Student: The target is a ribosomal subunit interface protein from an unclassified Moritella, possibly just one domain: MKIQINTDKNISGQDELTQSVEDVLRSDLSRFSEQITRIEVHLSDENSSAKSGAADKRCLLEVRLAGERPIAINEHAETIWEAVTDASQQMVNLLETELAKHSKW

The starting minibinder is: NYINYGRRRMTVMEFMKEAAEMMEYLRLSAAKVEFREDDDYYYLIADAVDEDGEPVEVKVRYDKKKHPNVMLIVN

This is the structural model for those sequences.
């Protein structure tokens, strides 16, 4: 299970952040490791020049399954860490649904 | 104690823009797009072509109530 993490230049502390993000994704998603070929994460700060603490951090979490079929979640939060942890937990829920027989959307 | 999740609900325009951005990032070229809405969700269903030129169905959903995020799957 390959994990790639891309950060926007407005995000500081990239080395520690990258390691923490990788650790949480492996912890949450490892039970799907036989089905997941690749995980890609894109972290951004949409309002880094603004003074507001609004939910302006974004995590786009892309998971590629066997056969290269993508599933993606885009989360917004007040902190990068919240955006990542929320996206990871929602991906677990989504994968449980998708890997069980399809239910209605 | 009160819980403030701090994220306002997307407008339909914001959802459509975010869905388009996600499809572009995933290299999906949408040909037909249908928008639907119910009390709980925005939905976008698209006939698209993937980066290999194969026809695929794209489903995008926004949860307005429980957990506001945008989810995309390809069938």
């Amino acid at each position: 299970m390959k994990i790639q993490i891309n950060t926007d230049k407005n995000i500081s502390g990239q080395d520690e952040l990258t390691q923490s993000v990788e650790d949480v994704l492996r912890s949450d998603l490892s039970r799907f490791s036989e089905q997941i070929t690749r995980i890609e994460v894109h972290l951004s700060d949409e309002n880094s020049s603004a003074k507001s603490g609004a939910a302006d951090k974004r995590c786009l979490l892309e998971v590629r399954l066997a056969g290269e079929r993508p599933i993606a979640i885009n989360e917004h939060a007040e902190t990068i860490w919240e955006a990542v942890t929320d996206a990871s937990q929602q991906m677990v829920n989504l994968l449980e649904t998708e890997l069980a027989k399809h239910s209605k959307w | 104690n009160y819980i403030n999740y701090g994220r306002r609900r997307m407008t339909v325009m914001e959802f459509m823009k975010e869905a388009a951005e996600m499809m572009e990032y995933l290299r999906l070229s949408a040909a037909k797009v249908e928008f639907r809405e119910d009390d709980d969700y925005y939905y976008l269903i698209a006939d698209a072509v993937d980066e290999d030129g194969e026809p695929v169905e794209v489903k995008v959903r926004y949860d307005k109530k429980k957990h506001p995020n945008v989810m995309l799957i390809v069938n």

Where do they meet?

Tutor: Binder strand 4 pairs with the target's strand at P70, A72 and N74, also reaching its helical Q90 and L94. Binder helix 1 lies across the target's sheet around H42, R58 and L60, while strand 3 touches target W105. Every structure and binding effect here is computed, not measured. Each design mutates the parent sequence, meaning the best binder so far.

Student: Binder L72 makes a backbone hydrogen bond with target A72, and V74 bonds to and packs on target P70. Do L72M and V74W improve or worsen binding?

Tutor: They worsen it, in the prediction. Both backbone bonds survive and the tryptophan adds target E62 and A72, but binder M22 and M71 lose packing. The bulk may disturb the fit elsewhere.

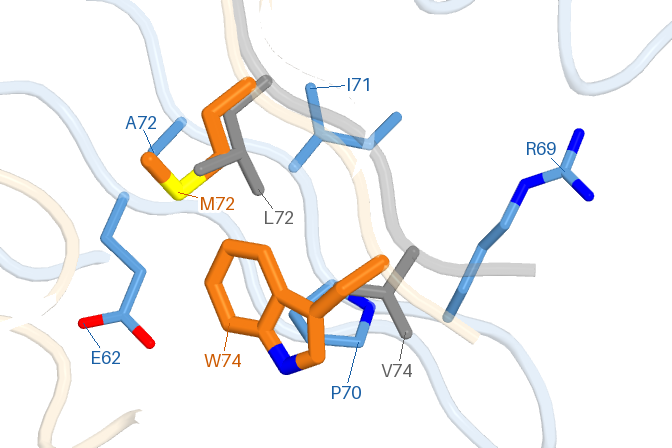
V74W and L72M near target E62, P70 and A72, with old side chains gray, new ones orange and target residues blue. Each close-up shows one of several predicted models, with close polar atoms joined by dashes; the text goes by what most predictions agree on, which may be fewer bonds.

Student: Binder E21 forms a salt bridge with target R58, Y25 packs on target H42 and L60, and H67 contacts target E75, D86 and Q90. Is the effect of E21M, Y25A and H67D positive, negative or null?

Tutor: Strongly negative, as modelled. The bridge goes, alanine only grazes target L60, and aspartate bonds to target Q90 but sits near the like-charged E75. Any of these could contribute.

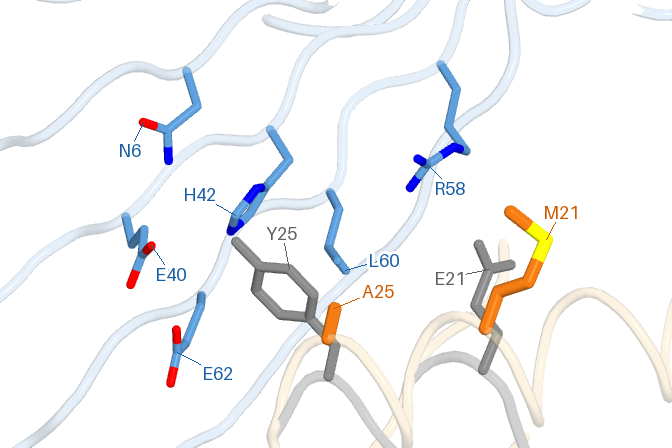
Y25A and E21M near target H42, R58 and L60.

Student: Binder M10 brushes target H76, and L72 bonds to target A72. Do M10Y and L72M make it bind better?

Tutor: No, predicted binding is worse. Both positions keep their contacts, while binder E18 loses a hydrogen bond to target H76. Little else explains the drop.

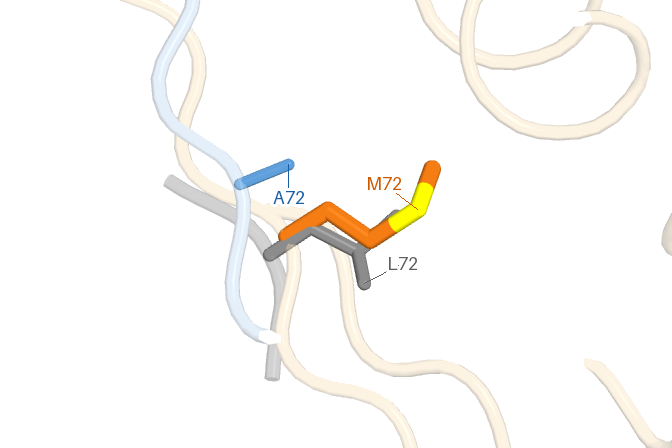
L72M beside target A72.

Student: Binder N69 hydrogen-bonds to target E75, and I73 packs on target I71, L94, E98 and W105. How is binding affected by N69G and I73V?

Tutor: It isn't, really, in the model, so the parent sequence stays. Glycine's backbone bonds to target E75 and Q90, while valine keeps only target L94. Gains and losses may cancel.

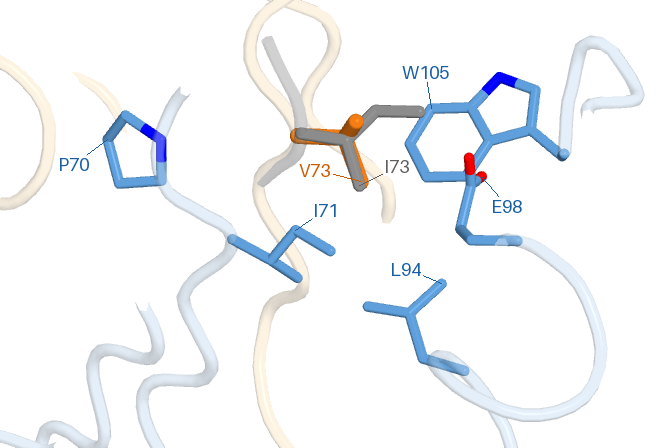
I73V near target I71, L94, E98 and W105.

Student: Binder M22 packs on target L60, A72, I73 and N74, and V60 grazes target W105. Do M22Q and V60M help or hurt?

Tutor: They hurt predicted binding badly, leaving no reliable placement of the binder. Polar glutamine probably suits that largely hydrophobic patch poorly, though a longer residue at binder position 60 could also matter.

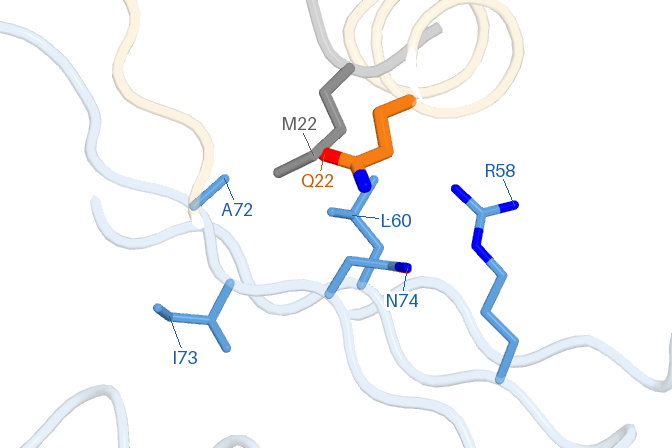
M22Q near target L60, A72, I73 and N74.

Student: Binder G6 skims target A55, I73 has its four packing partners, and N75 has no lasting contact. What is the effect of G6S, I73V and N75F?

Tutor: Null, by the prediction, and none is kept. The binder shifts: valine pairs with target A72, phenylalanine packs on target E62 and P70, and serine finds no steady partner. Binder M22 loses some packing, perhaps offsetting the gains.

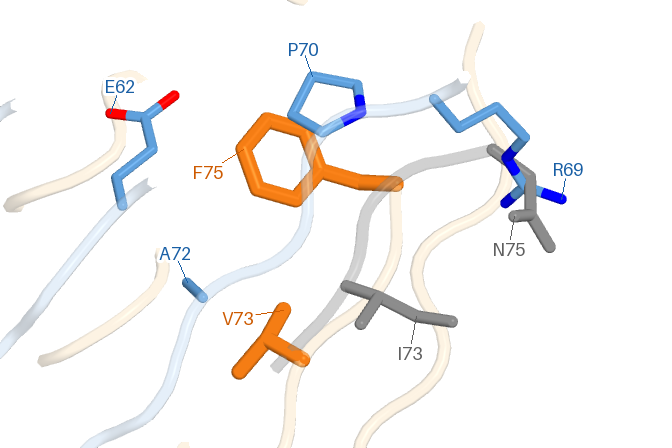
I73V and N75F near target E62, P70 and A72, with the old binder laid onto the new pose.

Student: Binder E18 hydrogen-bonds to target N74 and H76, and N69 to target E75. Do E18D and N69G make it bind better?

Tutor: Yes, predicted binding goes up, and both enter the parent sequence. The shorter aspartate keeps both bonds, glycine's backbone bonds to target E75 and Q90, and binder R7 gains a salt bridge with target D86. Glycine may let the loop settle closer, but N69G was neutral alongside I73V, so the credit is uncertain.

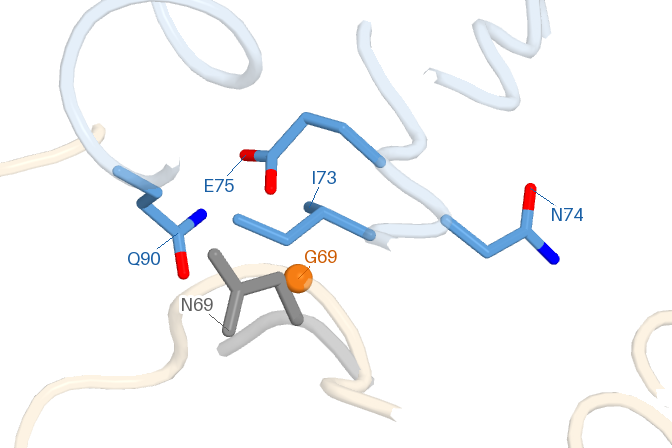
N69G near target E75 and Q90.

Student: Now binder D18 holds target N74 and H76, L72 pairs with target A72, and M10 has no steady partner. How do M10S, D18G and L72H affect binding?

Tutor: Very negatively in the model, which finds no convincing complex. Glycine removes the hydrogen-bonding side chain and tends to destabilize helices, while histidine makes a hydrophobic strand position polar. Either might be responsible.

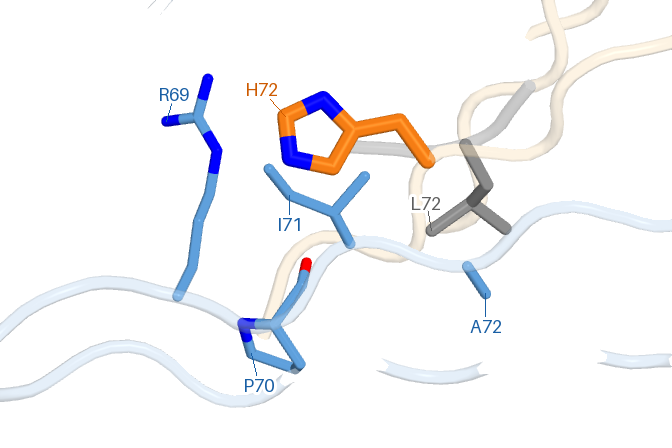
L72H near target P70, I71 and A72.

Student: Binder L26 packs on target E62, and G69 bonds to target E75 and Q90. Do L26R and G69N improve or worsen binding?

Tutor: They greatly worsen the prediction, and the binding mode becomes uncertain. The starting design tolerated asparagine at 69, so I suspect the long, charged arginine, though the two aren't separated.

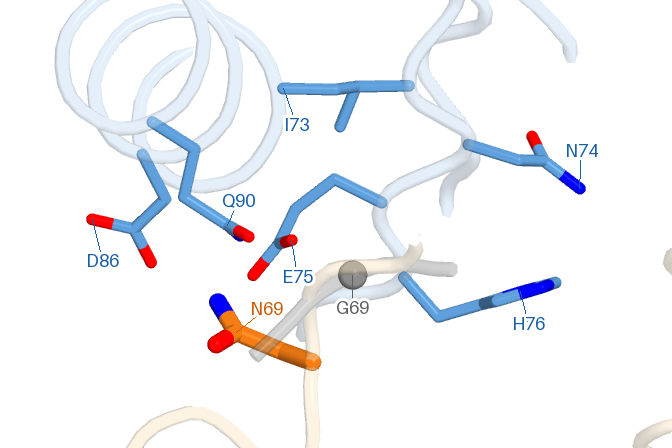
G69N near target E75 and Q90, with the variant laid onto the earlier design's pose.

Student: Binder D18 bonds to target N74 and H76, V74 packs on target R69 and P70, and N75 grazes that arginine. Are D18E, V74I and N75Q positive, negative or null together?

Tutor: Strongly negative, computationally. Glutamate keeps both bonds, isoleucine holds target P70 but loses R69, and glutamine picks up that arginine. Such modest changes don't explain so large a fall.

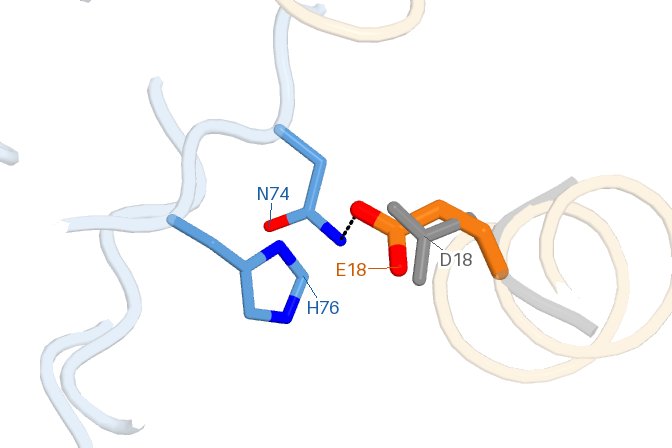
D18E beside target N74 and H76.

Student: Binder R61 packs on target W105, and L72 pairs with target A72. Do R61M and L72F give better binding?

Tutor: No, it is predicted to bind worse. Phenylalanine adds packing on target A72, but methionine loses the tryptophan and binder I73 loses target I71. The new ring may nudge the strand out of place.

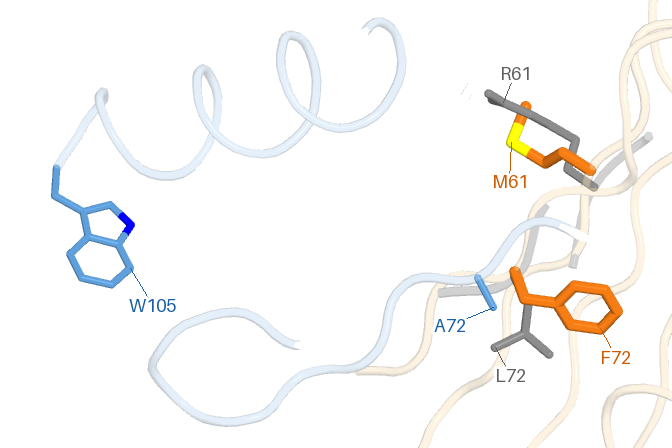
L72F and R61M near target A72 and W105.

Student: Binder M71 packs on target L94, and I73 on target I71, E98 and W105. How is binding affected by M71S and I73V?

Tutor: Positively, in the prediction, so both join the parent sequence. Serine makes only light contact, while valine packs on target I71, L94 and E98. Smaller side chains may seat the strand better. I73V appeared in two neutral designs, so it may depend on its company.

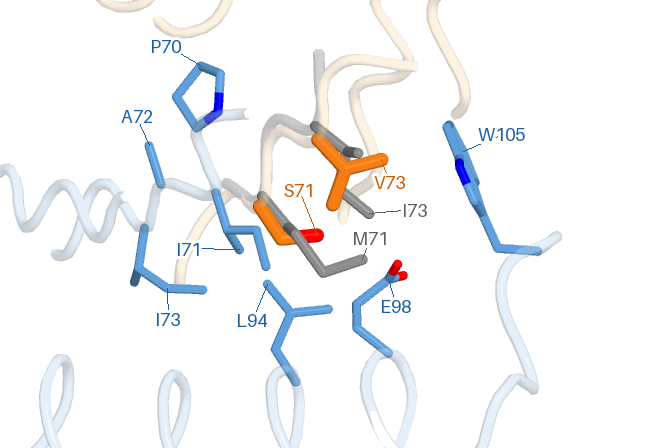
I73V and M71S near target I71, L94 and E98.

Student: Binder E21 now sits near the like-charged target E46, R61 has no stable contact, and N75's backbone bonds to target R69. Do E21S, R61K and N75R improve or worsen things?

Tutor: Neither; the prediction looks neutral, and they are dropped. Serine removes the repulsion and bonds to target R58, while the other positions behave as before. These sites may simply be tolerant.

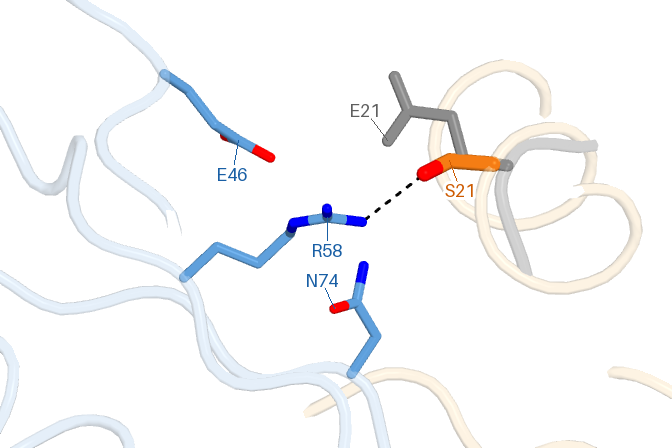
E21S near target E46 and R58.

Student: Binder L72 still pairs with target A72, and V74 with target P70. What is the effect of L72M and V74W on this parent sequence?

Tutor: Strongly negative, as computed. Tryptophan packs on target R69 and P70, but the backbone pairing at 74 gives way to a different hydrogen bond. Binder R7 also loses target E75 and H76. The ring seems poorly accommodated in this setting.

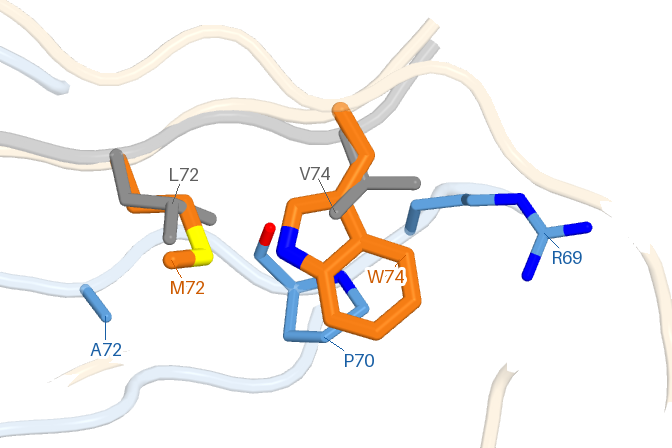
V74W and L72M near target R69, P70 and A72.

Student: Binder D18 bonds to target N74 and H76, Y43 has no steady contact, and L72 pairs with target A72. Do D18L, Y43R and L72I make it bind better?

Tutor: No, modelled binding is worse. Arginine reaches target W105 and isoleucine packs on target A72, but leucine cannot make aspartate's hydrogen bonds, and binder R7 loses target D86. Those polar losses plausibly outweigh the packing.

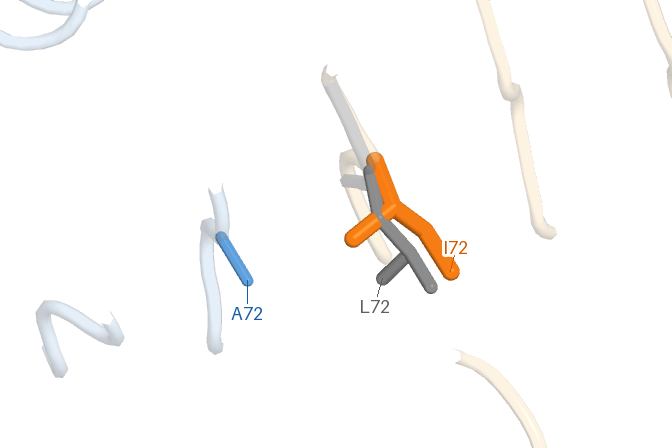
L72I beside target A72.

Student: With binder R61 lacking a steady partner and L72 paired with target A72, how do R61T and L72F affect binding?

Tutor: Negatively, in the model. Threonine stays unengaged, and phenylalanine packs on target A72 while binder M22 loses target A72 and I73. Both designs with L72F fall, suggesting crowding, although both also replace R61.

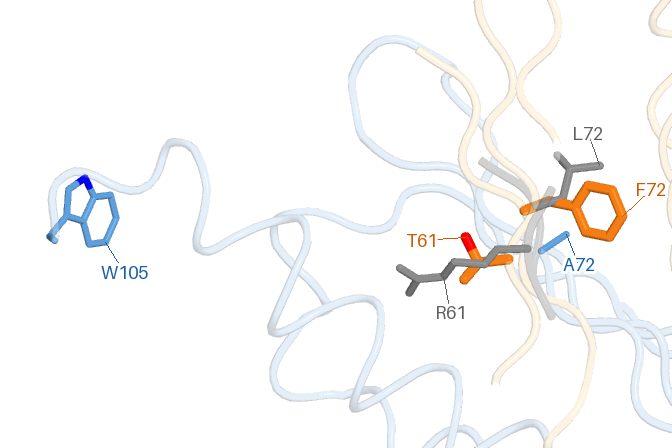
L72F and R61T near target A72 and W105.

Student: Binder V60 has no lasting target contact, L72 pairs with target A72, and V74 with target P70. Do V60A, L72M and V74W improve or worsen binding?

Tutor: They improve predicted binding, and all three are kept. Tryptophan packs on target E62, P70 and A72, binder L26 gains target L60 and A72, and binder R27 bridges to target E40. Without V60A, the same pair did far worse on the same parent sequence, so alanine makes the difference here. It only brushes target W105, so it probably acts within the binder, perhaps freeing room for repacking.

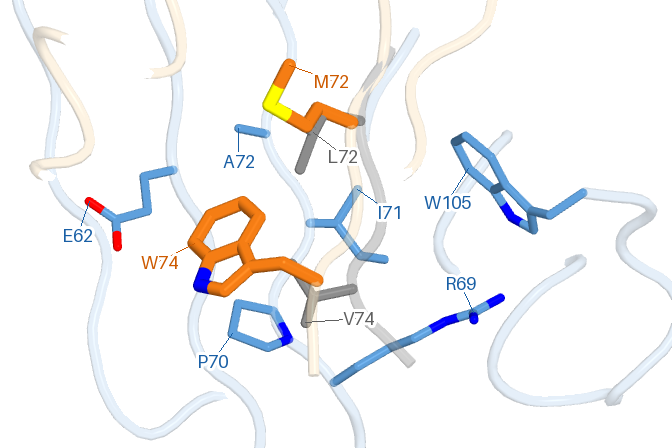
V74W and L72M near target E62, P70, A72 and W105.

Student: Which design comes out best?

Tutor: That last one, with a confidently modelled interface and far better predicted binding than the start. It carries E18D, V60A, N69G, M71S, L72M, I73V and V74W: NYINYGRRRMTVMEFMKDAAEMMEYLRLSAAKVEFREDDDYYYLIADAVDEDGEPVEVKARYDKKKHPGVSMVWN

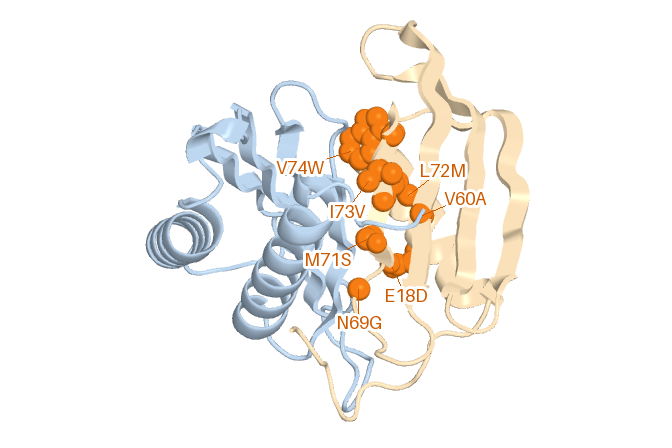
The whole final complex, with the target pale blue, the binder pale orange and side chains that differ from the start as orange spheres.

Student: So what does this target want from a binder?

Tutor: The predictions favor a strand whose backbone pairs with target N74 and A72, at binder positions 70 and 72. They favor glycine at binder 69, bonding to target E75 and Q90, and small side chains at 71 and 73. Tryptophan at 74 covers target E62, P70 and A72, but pays off only when alanine at 60 accompanies it and M72.

On the helix, they favor binder M22, Y25 and L26 packing around target L60, with aspartate at 18 bonding to target N74 and H76. Binder R7 and R27 supply salt bridges to target E75 and E40.

They disfavor polar or charged replacements at binder 22 and 26, trimming Y25, losing the hydrogen bonds at 18, rings at 72, and an acid at 67 beside target E75. Every design combines mutations, so these preferences are inferences that may depend on the surrounding sequence.